# Fitting a nanobody to the helical face of a KTSC domain

The surface this nanobody covers is mostly helical, with a little loop at its edges, and it mixes aromatic and aliphatic side chains with charged ones. It belongs to a KTSC domain-containing protein from a candidate division KSB1 bacterium.

Target sequence: MASAILETKIERQPLKSHKLVSAGYDSDTWTFEVELKNGKVFQYYGVPEYIYKLFEEEDAKARFFDEYIKDAGYSFSQVD

Starting nanobody: EVQLVESGGGLVQAGGSLRLSCVASGITLSGHIMAWYRQPPGNERDWVATIRKGITRYADSVKGRFTVSRDNAKNTLYLQMNSLEPEDTATYYCWDERSRIWGQGTLVTVSS

Structure prediction before any mutation:
Amino acid sequence: MASAILETKIERQPLKSHKLVSAGYDSDTWTFEVELKNGKVFQYYGVPEYIYKLFEEEDAKARFFDEYIKDAGYSFSQVD
Amino acid sequence: EVQLVESGGGLVQAGGSLRLSCVASGITLSGHIMAWYRQPPGNERDWVATIRKGITRYADSVKGRFTVSRDNAKNTLYLQMNSLEPEDTATYYCWDERSRIWGQGTLVTVSS
């Protein structure tokens, strides 16, 4: 069960950012996924879709990620 | 200390209008992601509308009927609710996404 859940993939799109490489979102599970420059990949859970839509439109994506996703208190896991 | 206070709720007949206000103290709302949520009796809190700067988004059930806006000089968030339906009956809360603080809520009851 655990490894089958970990095999669920979120399709990521490349980003232009000094900190973030790519990000994606699964609206069925409310999961935000981000790949960092250091190669690590994190999933954040329970992220409302409107937060992801605003992230997509944001020019300063790393600051947005820090303020509204990373430091917002969502549960998260390192998945790679 | 951050505080959000909603007002403007009440009883209204179907088809009527109400304007809710959310006054913030202890923070400046300019630039924040702010949202309205509502909790129908016996149900979970549902997202209604979001505003950041000039960008607004709405739940499908309220599009075209509700308008979220902000007056930065008054540090106040508004929700204009038109064409109200009995299904809009709920306690309405404002939410500051950055500080993750709720208001106490204001009750809206829509009667047929």

Residues are numbered sequentially along each chain, not by an antibody scheme. Nothing here is measured: every structure is computed, and each change in binding reflects how a prediction rates the variant's interface.

At the start, the binder's Y37, W47 and T50 gather around target Y50. CDR1 lies against target I51, L54, F64 and Y68, CDR2 reaches the stretch from target K53 to E58, and CDR3 extends toward target Y68, A72 and Y74. Every mutation is in the binder, and each candidate is made from the running best and compared with it.

## The CDR loops near target F64 and Y68

Problem: Binder H32, in CDR1, only grazes target Y68, while R52, in CDR2, forms a salt bridge with target E58 and rests on F64. What do H32G and R52Y do together?

Solution: The candidate ranks better and becomes the running best. Y52 lies against target L54 and F64 and hydrogen bonds to E58, whose salt bridge passes to binder K53. G32 still only grazes target Y68, and binder E97 stops packing against target Y50. Tyrosine plausibly suits a site with both hydrophobic and acidic partners, though this candidate cannot separate the two mutations.

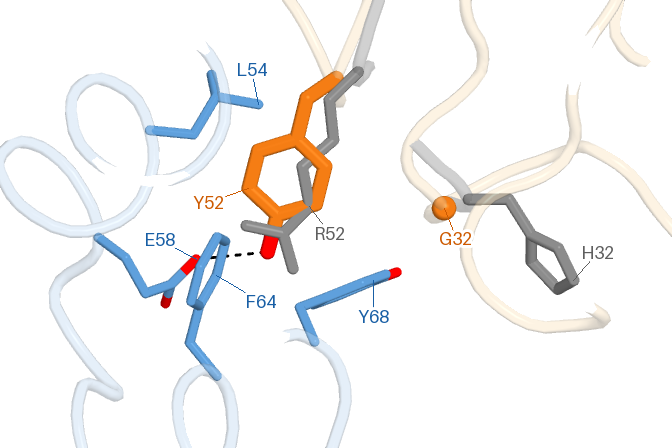
R52Y and H32G near target L54, E58, F64 and Y68, with old side chains in gray, new ones in orange and target residues in blue. Only one of the repeated predictions is pictured each time, with dashes for its possible hydrogen bonds; the description keeps to bonds found in a majority of the models.

Problem: In CDR3, binder R98 lies along target E67 and Y68. How does R98A fare?

Solution: It scores below the running best. Alanine hardly reaches either residue, which suggests that arginine's long side chain provides useful coverage.

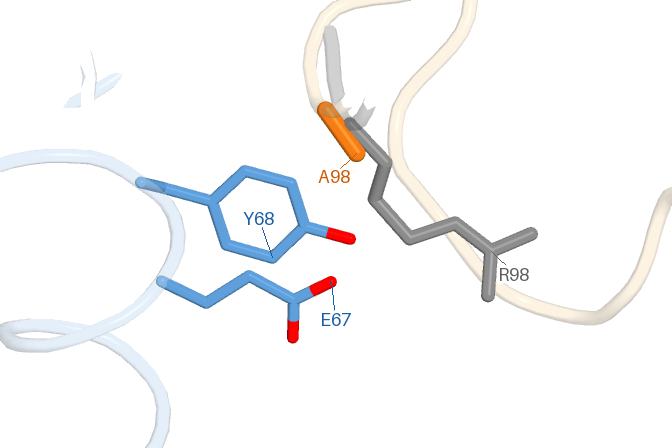
R98A beside target E67 and Y68.

## CDR2 along the stretch from target Y50 to E58

Problem: Binder R57 rests on target K53 and forms a salt bridge with target E57. What follows from R57L?

Solution: This mutation is predicted to boost binding greatly, and it joins H32G and R52Y in the running best. Leucine nestles against target Y50, K53 and L54, and binder E97 regains its packing on target Y50. Covering this hydrophobic patch, which includes the lysine's carbon stem, appears to be worth more than an exposed salt bridge.

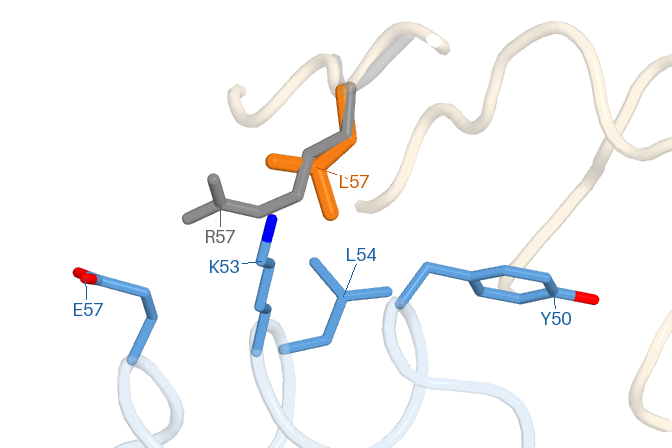
R57L among target Y50, K53, L54 and E57.

Problem: Binder T50 touches target Y50, and binder K53 pairs with target E58. What happens with T50I and K53N?

Solution: The pair ranks worse and is dropped. I50 still touches target Y50, but N53 makes no lasting contact. Losing the salt bridge is a plausible cost, although the isoleucine may contribute.

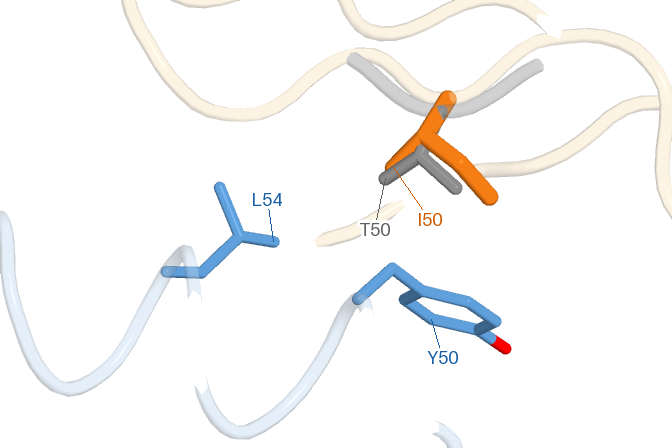
T50I next to target Y50 and L54.

Problem: Binder L57 covers target Y50, K53 and L54. What is the effect of L57A?

Solution: The candidate scores far below the running best. Alanine has no steady hold on the target, probably because a methyl group is too short to reach the patch.

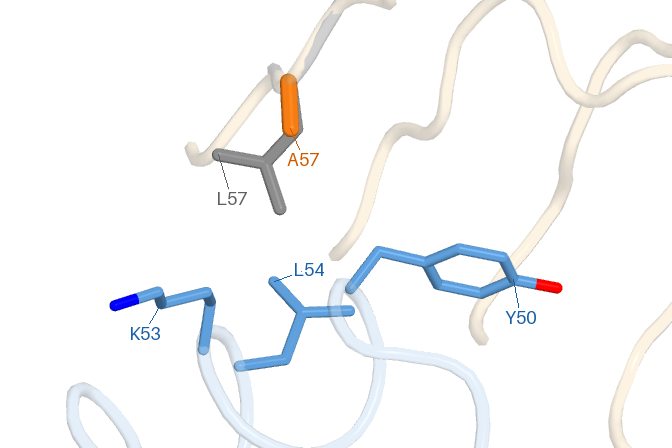
L57A facing target Y50, K53 and L54.

Problem: What about L57G, which replaces the same leucine on target Y50, K53 and L54?

Solution: Glycine is predicted to diminish binding, so leucine stays. G57 makes no stable contact, and binder K53 now sits near the like-charged target R63. The missing packing is again the likely cause, though the contacts do not explain why the loss is milder than with alanine.

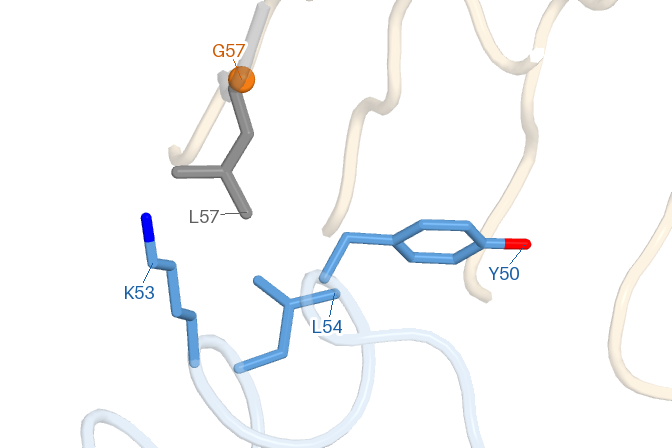
L57G opposite target Y50, K53 and L54.

Problem: Binder Y52 touches target L54 and F64 and hydrogen bonds to E58, while binder I55 leans on target L54 and E57. How do Y52Q and I55V compare?

Solution: Together they rank worse. Each new side chain keeps only target L54. The backbone hydrogen bond from binder I33 to target Y68 disappears, as does the salt bridge from binder K53 to target E58. Both mutations shrink the contact surface, so either could be responsible.

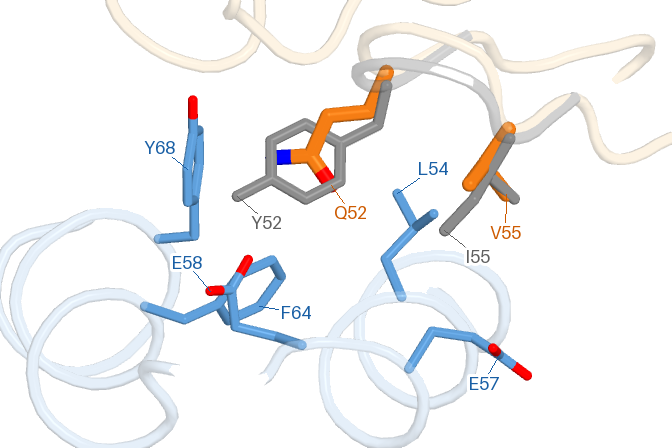
Y52Q and I55V with target L54, E57, E58, F64 and Y68.

## CDR1 and its neighbors over the hydrophobic center

Problem: Binder I33, in CDR1, sits against target L54, F64 and Y68, with its backbone hydrogen bonded to Y68. Binder R98 lies along target E67 and Y68. What comes of I33L with R98N?

Solution: This candidate scores below the running best. L33 keeps the packing but loses the backbone bond, while N98 hydrogen bonds to target E67 and Y68 and still rests on Y68. Binder Y52 gains contact with target Y68, but binder L57 slips off target K53, and binder E97 stops packing on target Y50. The new bonds apparently do not offset the shifted fit.

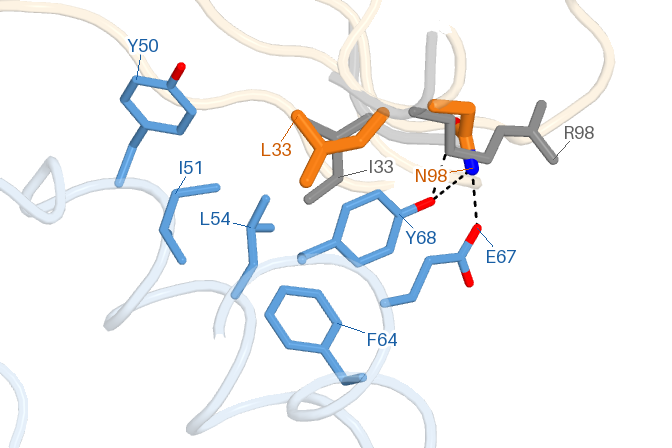
I33L and R98N near target L54, F64, E67 and Y68.

Problem: Binder I33 and Y52 share target L54 and F64, and they hydrogen bond to target Y68 and E58, respectively. What do I33Y and Y52I do?

Solution: They rank far worse, and the prediction cannot place the binder reliably. A ring at position 33 may crowd the center while isoleucine at 52 gives up the bond to target E58, but there are no dependable contacts to confirm either idea.

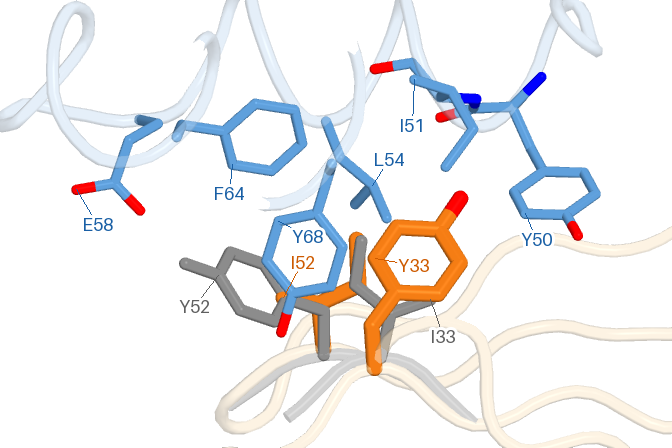
I33Y and Y52I, laid onto the earlier design's pose, near target L54, E58, F64 and Y68.

Problem: Binder I33 meets target L54, F64 and Y68, and binder I55 meets target L54 and E57. How does I33T with I55V turn out?

Solution: A large drop in binding is predicted. T33 keeps the backbone bond and adds another hydrogen bond to target Y68, which binder Y52 now also touches. However, T33 leaves target L54 and F64, and V55 loses target E57. Polar bonding seems a poor substitute for hydrophobic coverage here, though neither mutation is tested alone.

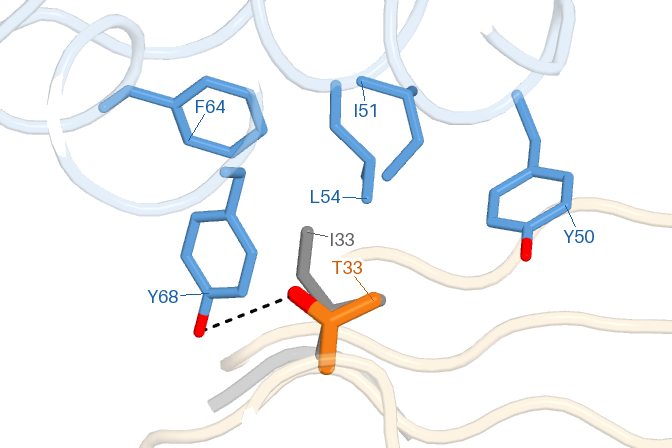
I33T among target I51, L54, F64 and Y68.

Problem: Binder Y52 spans target L54, E58 and F64, whereas W95, in CDR3, only brushes target Y50. What results from Y52T and W95Y?

Solution: The candidate scores far below the running best. T52 reaches only target L54, and Y95 has no consistent contact. Binder I33 loses its bond to target Y68, binder K53 its bridge to target E58, and binder R98 its contact with target E67. Removing the ring at 52 may loosen the site, but W95Y could also disturb the nanobody's own packing.

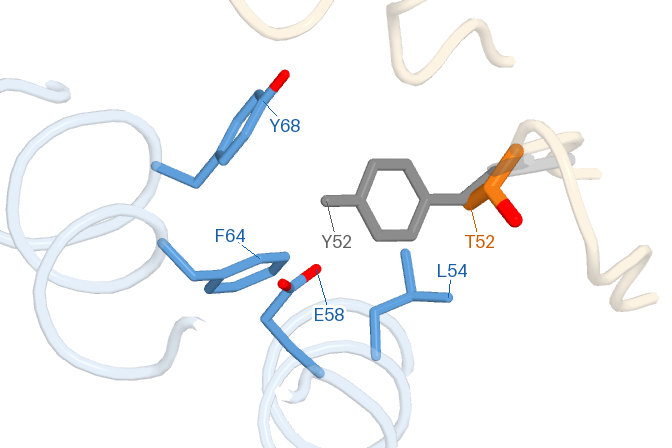
Y52T beside target L54, E58, F64 and Y68.

Problem: Binder A35, in CDR1, makes only glancing contact with target Y50. What does A35Y do?

Solution: It ranks far worse, with no trustworthy binding position in the prediction. There may be too little room for a ring between target Y50 and the surrounding binder residues. Light contact need not mean free space.

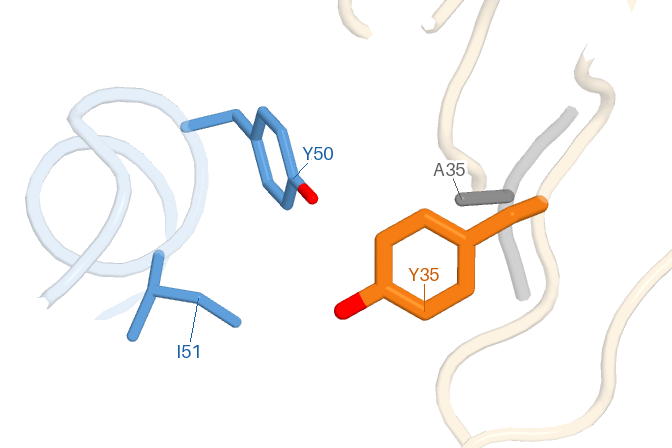
A35Y near target Y50 and I51.

## CDR2 and CDR3 on either side of the center

Problem: Binder K53 forms a salt bridge with target E58. How does K53R compare?

Solution: It scores about level with the running best, which keeps its lysine. Arginine preserves the bridge but also comes near the positively charged target R63. Either basic side chain seems able to serve the glutamate.

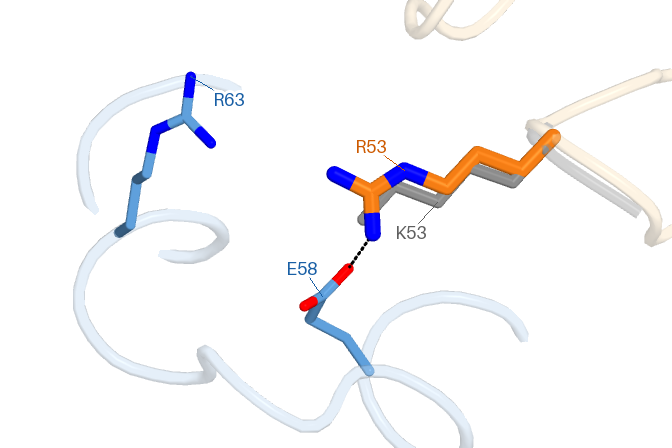
K53R with target E58 and R63.

Problem: In CDR3, binder E97 hydrogen bonds to target Y50 and lies against Y50, I51 and Y68. Binder R100 rests on target A72 and hydrogen bonds to its backbone. What happens with E97F and R100W?

Solution: The pair is predicted to diminish binding sharply. F97 touches target I51, Y68, A72 and Y74 but leaves Y50, and W100 finds no steady partner. Binder I33 and Y52 gain contact with target I51 and Y68, respectively, yet I33 loses its backbone bond and binder L57 loses target K53. The added aromatic packing probably cannot replace the lost hydrogen bonds.

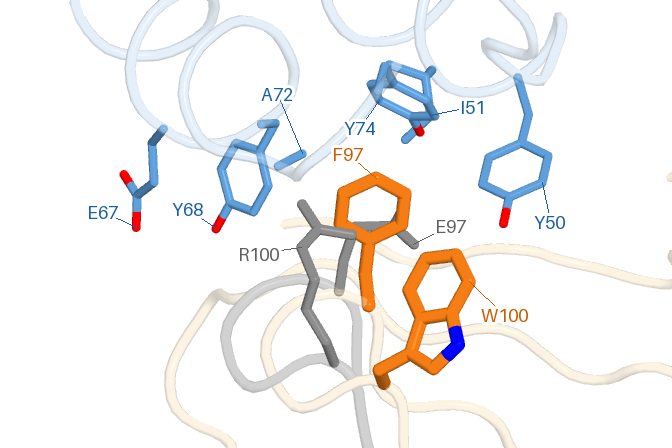
E97F and R100W near target Y50, I51, Y68, A72 and Y74.

Problem: Binder Y52 covers target L54 and F64 and bonds to E58. What does Y52S do alone?

Solution: Serine ranks worse. It touches only target L54, and binder I33 loses its backbone bond to target Y68. A hydroxyl without the ring seems to lack the necessary reach.

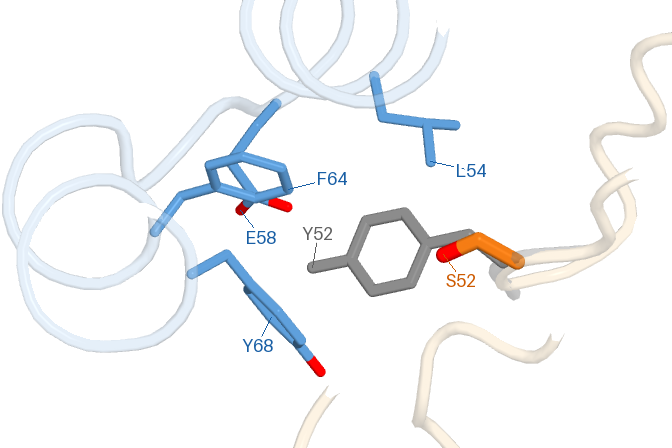
Y52S facing target L54, E58, F64 and Y68.

Problem: Binder K53 pairs with target E58, while binder E97 bonds to target Y50 and also touches I51 and Y68. What is the outcome of K53R with E97T?

Solution: The candidate scores below the running best. R53 keeps the salt bridge, but T97 only skims the glutamate's former partners. Binder Y52 gains target Y68, while binder I33 loses its bond to it. Since K53R alone makes little difference, the shorter side chain at 97 is the likelier cause.

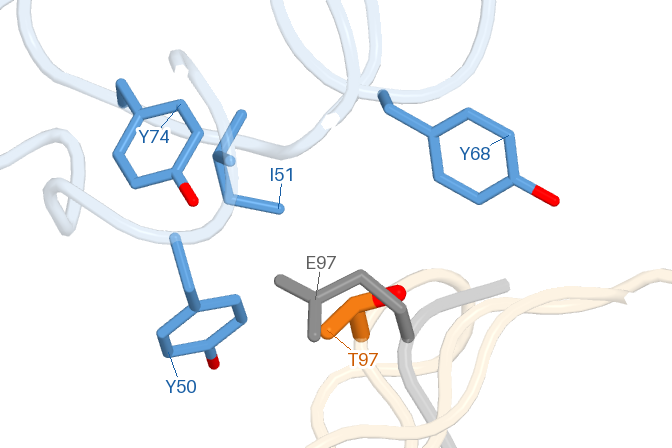
E97T beside target Y50, I51, Y68 and Y74.

Problem: Binder L57 sits on target Y50, K53 and L54. How does L57W fare?

Solution: Tryptophan ranks far worse. It keeps only target K53, presumably because its broad, rigid rings cannot settle where leucine does. Alongside alanine and glycine, this suggests that size and shape both matter.

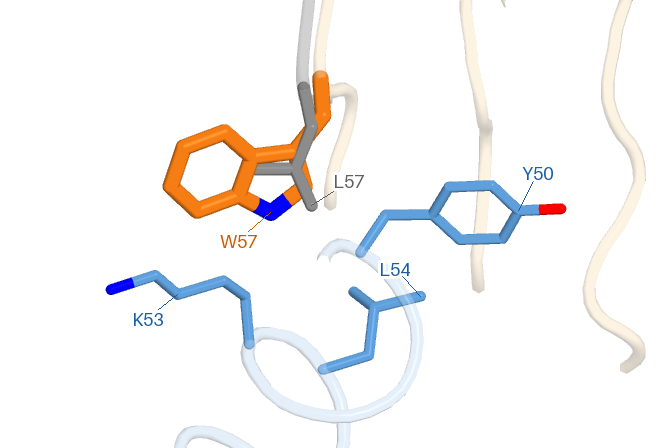
L57W with target Y50, K53 and L54.

Problem: What does Y52L do at the binder tyrosine that joins target L54, F64 and E58?

Solution: It is predicted to diminish binding greatly. Leucine retains only target L54. Binder K53 loses its bridge to target E58, and binder R98 and R100 stop packing on target E67 and A72, respectively. Hydrophobicity alone seems insufficient here, and the wider disruption may explain why leucine fares worse than serine.

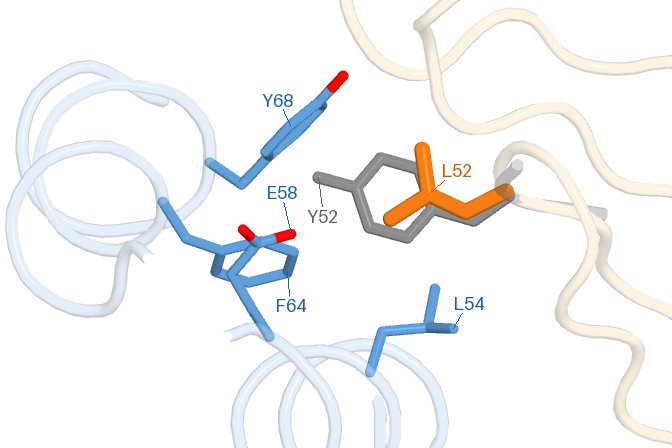
Y52L near target L54, E58, F64 and Y68.

## The whole interface

The best design overall carries H32G, R52Y and R57L. It ranks far better than the starting nanobody, and its interface is predicted with confidence.

Final sequence: EVQLVESGGGLVQAGGSLRLSCVASGITLSGGIMAWYRQPPGNERDWVATIYKGITLYADSVKGRFTVSRDNAKNTLYLQMNSLEPEDTATYYCWDERSRIWGQGTLVTVSS

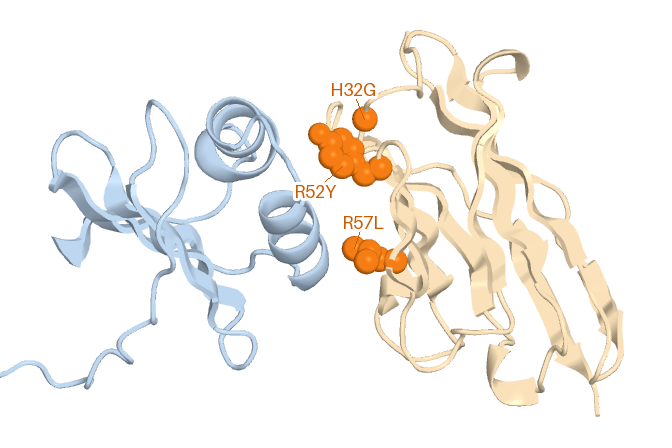
The whole final complex, with the target in pale blue, the binder in pale orange and side chains that differ from the start as orange spheres.

The predictions favor a binder that closely covers target Y50, L54, F64 and Y68. At binder position 57 they favor leucine, a medium-sized hydrophobic side chain, over small, very bulky or charged ones. At 52 they favor tyrosine, whose ring covers target L54 and F64 while its hydroxyl reaches E58. Isoleucines at 33 and 55 complete the packing, although their replacements appear only in paired mutations. Binder Y37, W47 and T50 remain around target Y50.

Around that center, the predictions favor long side chains that carry charge or form hydrogen bonds: lysine or arginine at binder 53 for target E58, glutamate at 97 for target Y50, arginine at 98 along target E67 and Y68 and, less certainly, arginine at 100 for the backbone of target A72. They disfavor a large ring at binder 35, shortened side chains at 52, 57, 97 or 98, and changes that cost binder I33 its backbone hydrogen bond to target Y68.